# Nanobody design against an aphid DUF4806 protein

An aspartate on a helix stood out at this site on a DUF4806 domain-containing protein from Aphidinae. The starting nanobody surrounded it with an arginine, a serine, a tyrosine and a tryptophan, while its CDR3 lay over a nearby leucine and phenylalanine. All structures and binding effects here were computed and would need confirming by experiment.

Target sequence: MSADCPLPIDNEIDLNILEDKTLGDLKFKNNLIHELSCVGGKHLKAAVKRIMSKLFTNSFLSMFSFSGKKGKKKFCDLFILPIILKSIKKQLKFKNTSDHEIEEPIKIYLAQAPFADKNKK

Starting nanobody: QVQLVESGGGLVQPGGSLRLSCAASGFTLSSYRMSWVRQAPGEGFEWVSSIYDDGITYDGDSAKGRFTTSRDDAKNTLYLQMSNLQPEDTGVYYCATYGKPTYYEIDTSWGQGTQVTVSS

Modelled complex:
């Protein structure tokens, strides 16, 4: 059972609706966590990258930094962050991984997002 | 001490209207994202609508075009104006605050709920 909201998210309205659904609907939340936990990755960085690319376009993420530096929006204030953390920890090989360890690849992914989408084809 | 108390539920006929209230104490309601959530008999919870600290609202599919979420900052109270109610709108309606997300946990508080029954 896939999420009702279209992924990847490319605008703030769809992000807010997705978050409100996860906060108010436990079945939707658990289904999303399950889907994200299944994207694979041989190492933590790869798993985080796959989850982030499934959830978000890079152009949308370019508006964020983890802590909101340089006038960017704060990713760490998003309610989707706990969902990402739980999705990683649901995987057996990462079940004992600390939140700080998971957040480091997220910070890197956010920092790289503005450059990933500026290469046109 | 954070408290949320819903009121205004009741029995109404199809097509009718109700205004639900959620009185907040122990925190400033307008500083947080607030939601209305409902649970129909034998069902899970369904997100109804939210109001953000900047006053912008978002509606779930069940609320679009029929329900309006608002707040009164002076009374520290959240409202749900429901119109054109139908039997499928029957359930217990809760207001909730989610606080601010943390790296590890969402700080969530729910009220006890108010019953809405729509039947002829």

Numbering runs sequentially along each chain, with no antibody scheme. Each trial mutated the template, meaning the best nanobody so far.

## 1. Tyr52 to Phe

Changing Tyr52 to Phe in CDR2 sharply lowered predicted affinity. The tyrosine had packed against target Asn16 and Asp20, hydrogen bonding to the backbone of the first and to the second. Phenylalanine lacks the hydroxyl, and the variant had no reliable pose, suggesting that this spot needed a polar group.

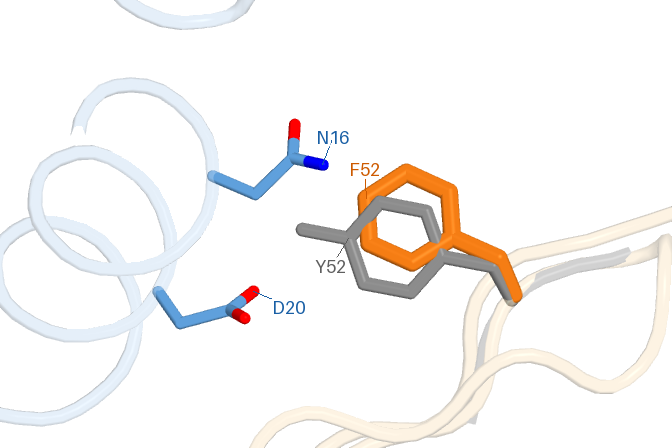
Tyr52 to Phe laid onto the earlier pose, with the old side chain gray, the new one orange and target Asn16 and Asp20 blue. Throughout, dashed lines are the polar contacts of just the one model drawn; the discussion ignores those that don't recur across predictions.

## 2. Tyr58 to Ser and Lys100 to Tyr

With Tyr58 to Ser and Lys100 to Tyr, the modelled interaction was strongly disfavoured. Tyr58 in CDR2 had rested on target Ile13 and Asn16 and hydrogen bonded to the latter, while Lys100 in CDR3 only grazed target Phe79. No dependable pose emerged. Serine may have been too short, but the two effects could not be separated.

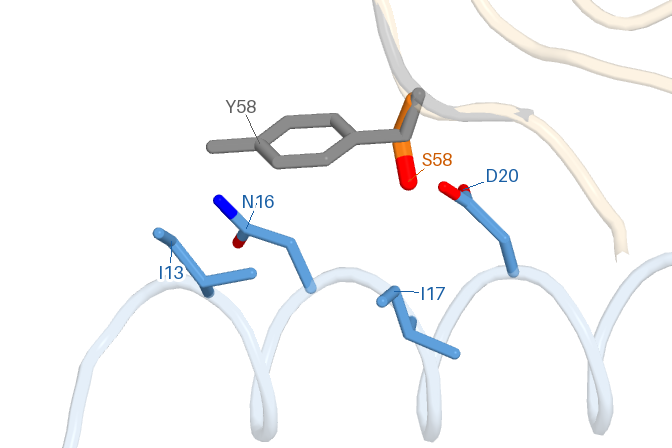
Tyr58 to Ser laid onto the earlier pose, near target Ile13, Asn16, Ile17 and Asp20.

## 3. Tyr58 to Phe

Once Tyr58 was changed to Phe, binding was expected to decrease, and the pose was again uncertain. The ring that had covered target Ile13 remained, so the missing hydroxyl and its bond to target Asn16 were the likely cause.

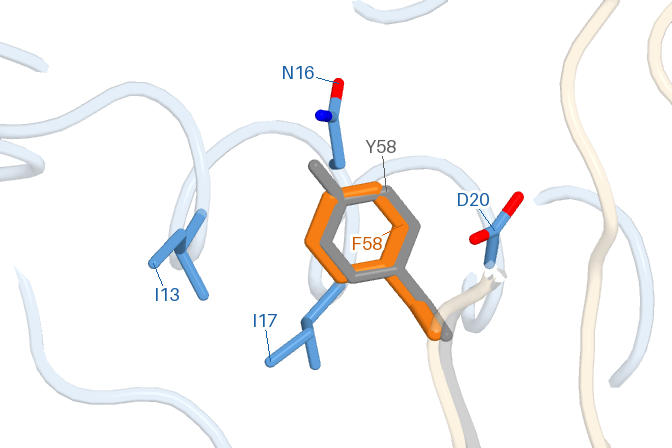
Tyr58 to Phe beside target Ile13, Asn16, Ile17 and Asp20.

## 4. Gly99 to Ser and Ile106 to Val

Gly99 to Ser and Ile106 to Val, both in CDR3, gave a much tighter predicted hold. Serine, like glycine, only brushed target Phe79. Isoleucine had packed on target Phe79 and Pro82, whereas the smaller valine met Leu23 and Phe79.

Binder Lys100 gained hydrogen bonds to the backbone of target Cys76 and Leu78, and binder Trp47 reached target Gly24, while binder Pro101 left target Asp77 and Phe79. The loop seemed to have settled differently, though neither mutation could be credited alone. Both entered the template.

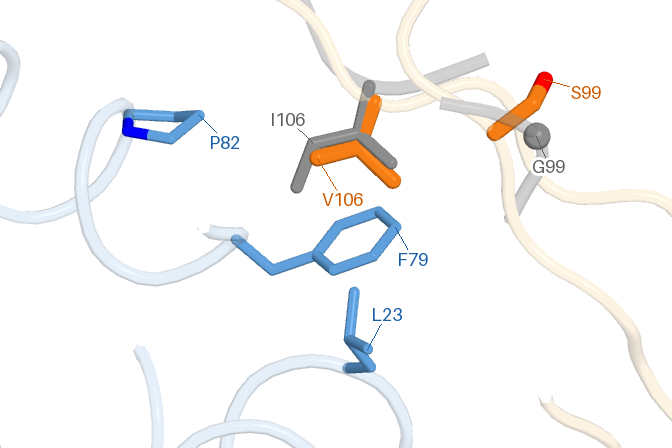
Ile106 to Val and Gly99 to Ser with target Leu23, Phe79 and Pro82.

## 5. Tyr103 to Ser

With Tyr103 to Ser in CDR3, computed binding came out weaker. The ring had packed on target Phe66 and Cys76, which serine merely skimmed. Hydrogen bonds from binder Lys100 to target Leu78 and from binder Tyr104 to target Glu103 also disappeared, so the cost may have come through these neighbours.

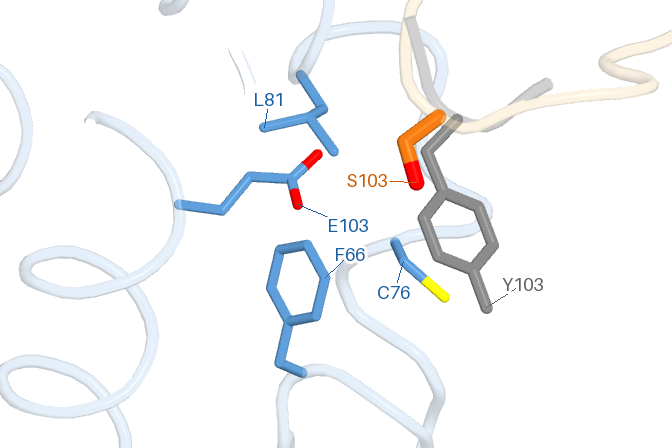
Tyr103 to Ser near target Phe66, Cys76, Leu81 and Glu103.

## 6. Tyr103 to Leu

Introducing Tyr103 to Leu left predicted binding essentially intact. Leucine took over the packing on target Phe66 and Cys76, although binder Lys100 stopped packing on target Asp77 and Leu78. An aromatic ring appeared unnecessary here. The template kept tyrosine.

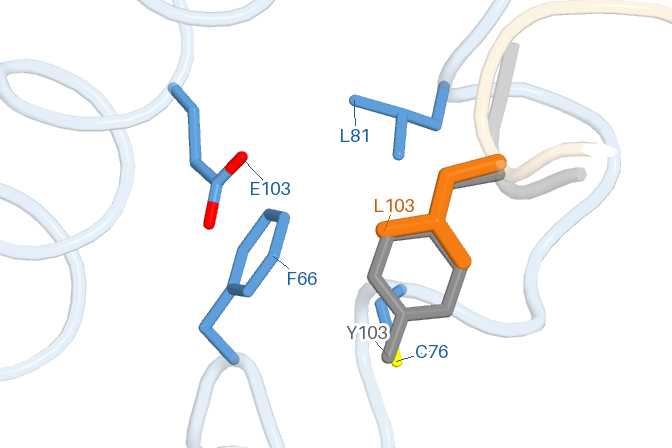
Tyr103 to Leu near target Phe66, Cys76, Leu81 and Glu103.

## 7. Tyr98 to Arg and Ser99 to Arg

Changing Tyr98 to Arg and Ser99 to Arg in CDR3 kept predicted affinity about the same. Arg98 preserved the tyrosine's packing on target Leu23 and Phe79, plausibly through its long aliphatic stem, and added hydrogen bonds to target Thr22 and the Glu19 backbone. Arg99, like serine, hardly met target Phe79. Nearby packing was reshuffled, and the pair was not adopted.

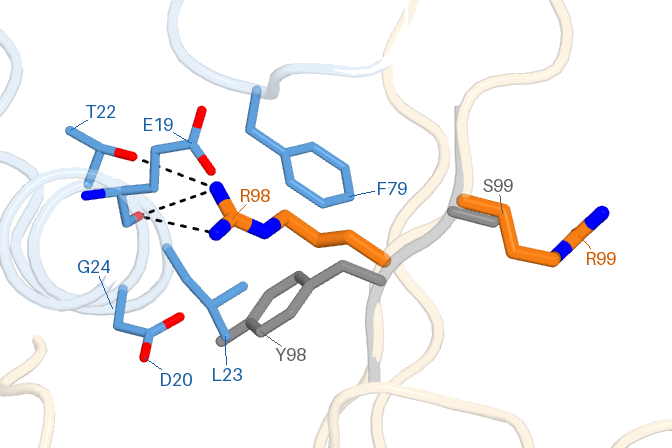
Tyr98 to Arg and Ser99 to Arg with target Glu19, Asp20, Thr22, Leu23, Gly24 and Phe79.

## 8. Tyr98 to Thr

Under Tyr98 to Thr, the modelled interaction was heavily disfavoured. Threonine still touched target Leu23 and Phe79, but binder Val106 lost target Leu23 and binder Lys100 stopped packing on target Leu78. A short, branched side chain probably filled this hydrophobic space less well than tyrosine or arginine.

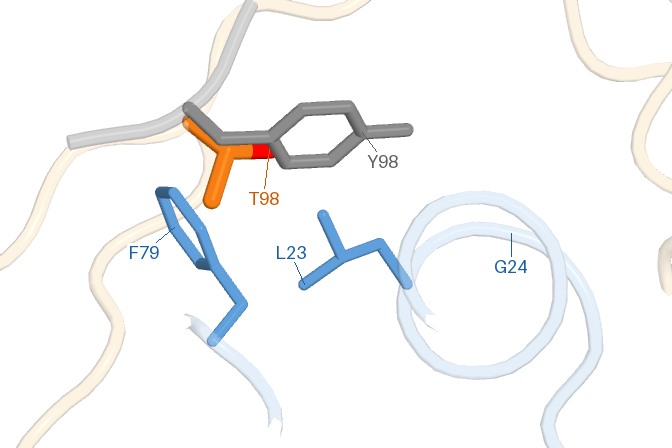
Tyr98 to Thr against target Leu23, Gly24 and Phe79.

## 9. Tyr58 to Lys and Tyr104 to Gln

Once Tyr58 to Lys and Tyr104 to Gln were combined, expected binding fell steeply. Tyr58 had covered target Ile13, Asn16 and Ile17 and bonded to Asn16. Tyr104 in CDR3 had packed on target Leu85 and Asp99 and hydrogen bonded to target Glu103. The variant could not be placed reliably. Earlier results cast suspicion on the loss of Tyr58, without proving it responsible.

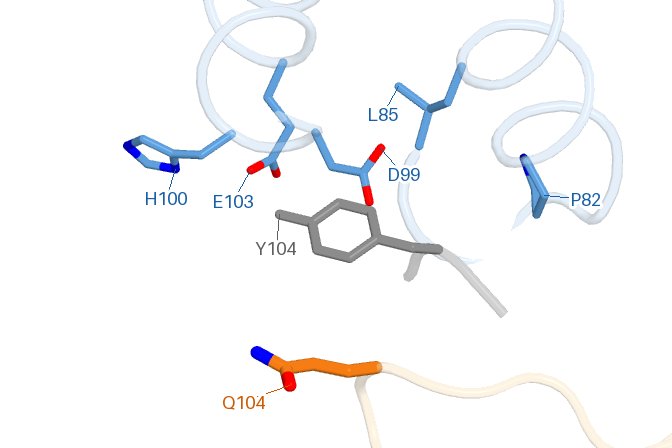
Tyr104 to Gln laid onto the earlier pose, near target Pro82, Leu85, Asp99, His100 and Glu103.

## 10. Arg33 to Asn

Arg33 to Asn in CDR1 made the predicted hold far looser. Arginine had formed salt bridges with target Glu19 and Asp20 and packed on Leu23 and Phe79. No trustworthy pose remained, probably because asparagine has neither the charge nor the reach to serve this acidic pair.

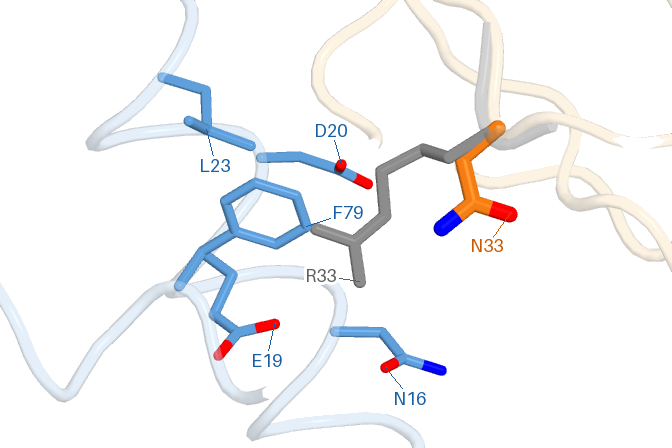
Arg33 to Asn laid onto the earlier pose, facing target Asn16, Glu19, Asp20, Leu23 and Phe79.

## 11. Tyr52 to His

With Tyr52 to His, computed binding came out stronger. Histidine kept the packing on target Asn16 and Asp20 and the hydrogen bond to Asp20, but lost the bond to the Asn16 backbone. Binder Ser50 now also packed on target Asp20. Unlike phenylalanine, histidine can donate a hydrogen bond, and its smaller ring may have allowed a closer fit. His52 joined the template.

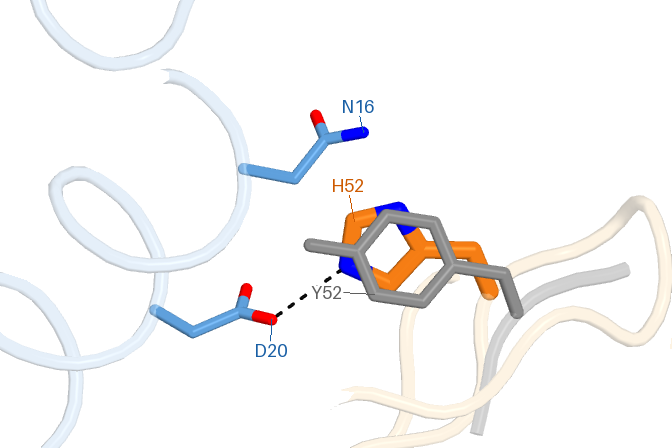
Tyr52 to His beside target Asn16 and Asp20.

## 12. Ser99 to Lys

Introducing Ser99 to Lys left predicted binding about where it was. Serine had scarcely touched target Phe79, and lysine found no lasting partner, suggesting that this side chain contributed little directly. Serine stayed.

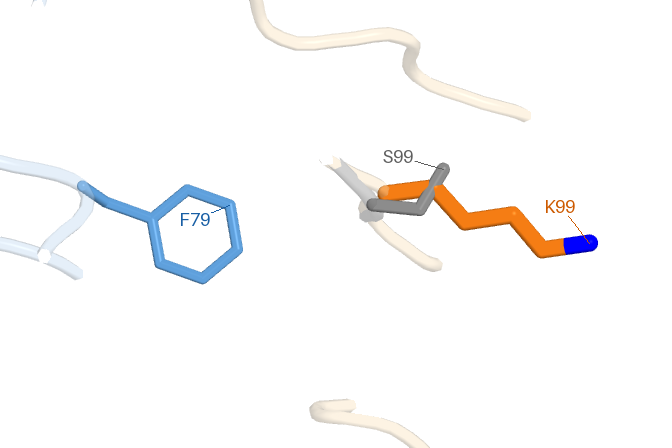
Ser99 to Lys near target Phe79.

## 13. Tyr103 to Asn and Tyr104 to Gln

Changing Tyr103 to Asn and Tyr104 to Gln kept predicted affinity roughly unchanged. Asn103 left target Phe66 and Cys76 and only grazed target Asp99. Gln104 packed on target Leu81 and Leu85, giving up the tyrosine's contacts with target Asp99 and Glu103, while binder Arg33 gained packing on target Leu23. Neither ring seemed essential in this template, which was retained.

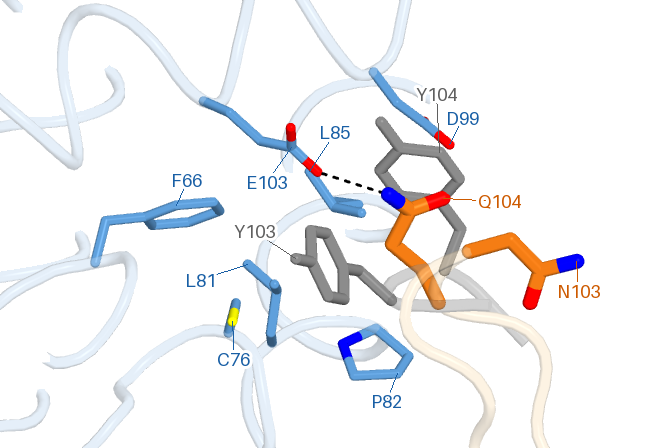
Tyr103 to Asn and Tyr104 to Gln with target Phe66, Cys76, Leu81, Pro82, Leu85, Asp99 and Glu103.

## 14. Tyr103 to Arg

Under Tyr103 to Arg, the modelled interaction was largely unaffected. Arginine maintained the packing on target Phe66 and Cys76 and added a salt bridge to target Glu103. The cost of stripping water from both charges may have offset that bond. Arginine was not carried forward.

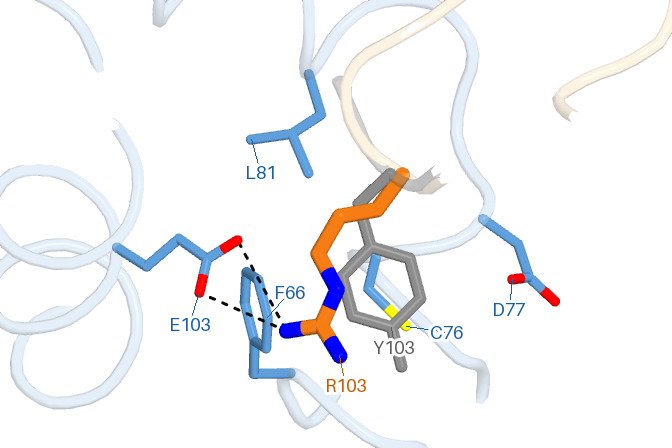
Tyr103 to Arg near target Phe66, Cys76, Asp77, Leu81 and Glu103.

## 15. Ser50 to His and Tyr104 to Asn

Once Ser50 to His and Tyr104 to Asn were made, binding was expected to drop sharply. Ser50 in CDR2 had hydrogen bonded to target Asp20, and histidine bonded to that residue's backbone instead. Asn104 kept the packing on target Leu85 and Asp99 but moved its hydrogen bond from target Glu103 to Asp99.

Binder Tyr103 picked up target Glu103, while framework Val37 and Trp47 lost target Gly24 and Ile17, respectively, and binder Lys100 stopped packing on target Leu78. Crowding by histidine was a plausible cause, but neither mutation was tested alone.

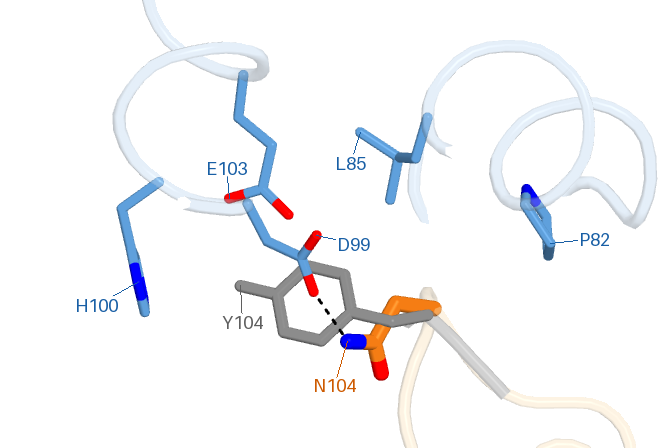
Tyr104 to Asn near target Pro82, Leu85, Asp99, His100 and Glu103.

## 16. Tyr103 to Ser

Tyr103 to Ser, now alongside His52, made the predicted hold neither appreciably tighter nor looser. Serine packed on target Cys76 but lost Phe66, and binder Val106 lost target Leu23. The neighbouring hydrogen bonds broken in trial 5 survived here, which may explain the different result. The template stayed as it was.

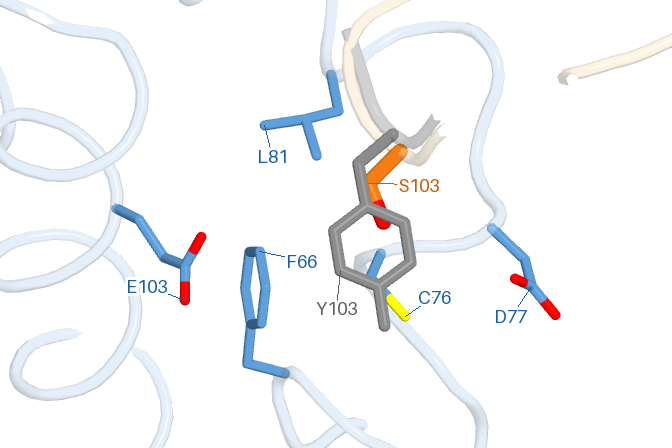
Tyr103 to Ser near target Phe66, Cys76, Asp77, Leu81 and Glu103.

## What the predictions favoured

The best design came from trial 11 and carried Tyr52 to His, Gly99 to Ser and Ile106 to Val. It had a confidently modelled interface and far stronger predicted binding than the start.

Final nanobody: QVQLVESGGGLVQPGGSLRLSCAASGFTLSSYRMSWVRQAPGEGFEWVSSIHDDGITYDGDSAKGRFTTSRDDAKNTLYLQMSNLQPEDTGVYYCATYSKPTYYEVDTSWGQGTQVTVSS

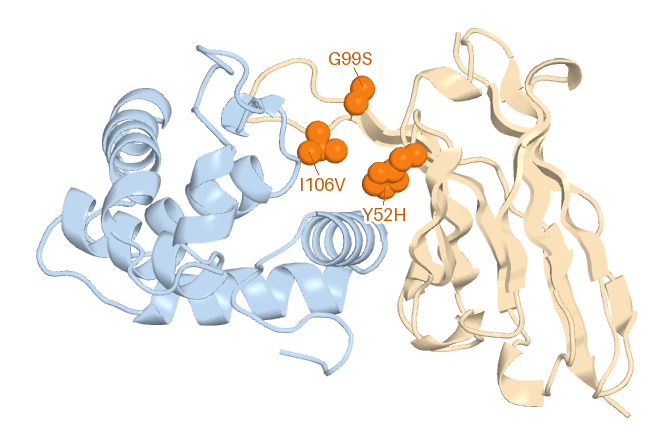
The whole final complex, with the target pale blue, the binder pale orange and the side chains that differ from the start as orange spheres.

On the helix bearing target Asp20, the predictions favoured a long, positive side chain at binder position 33, a hydrogen-bonding ring at 52, with histidine best, and tyrosine at 58 to meet target Ile13 and Asn16. A small serine at binder position 50 completed this group, on less direct evidence.

Over target Leu23 and Phe79, they favoured a large side chain at binder position 98, together with the Ser99 and Val106 pair, which came with binder Lys100 bonding to the target backbone. Binder positions 99, 103 and 104 tolerated more variety, although serine at 103 depended on the template.

The changes to avoid, by these predictions, were removing the charge of binder Arg33, putting phenylalanine at 52 or 58, shrinking 98 to threonine, and pairing His50 with Asn104.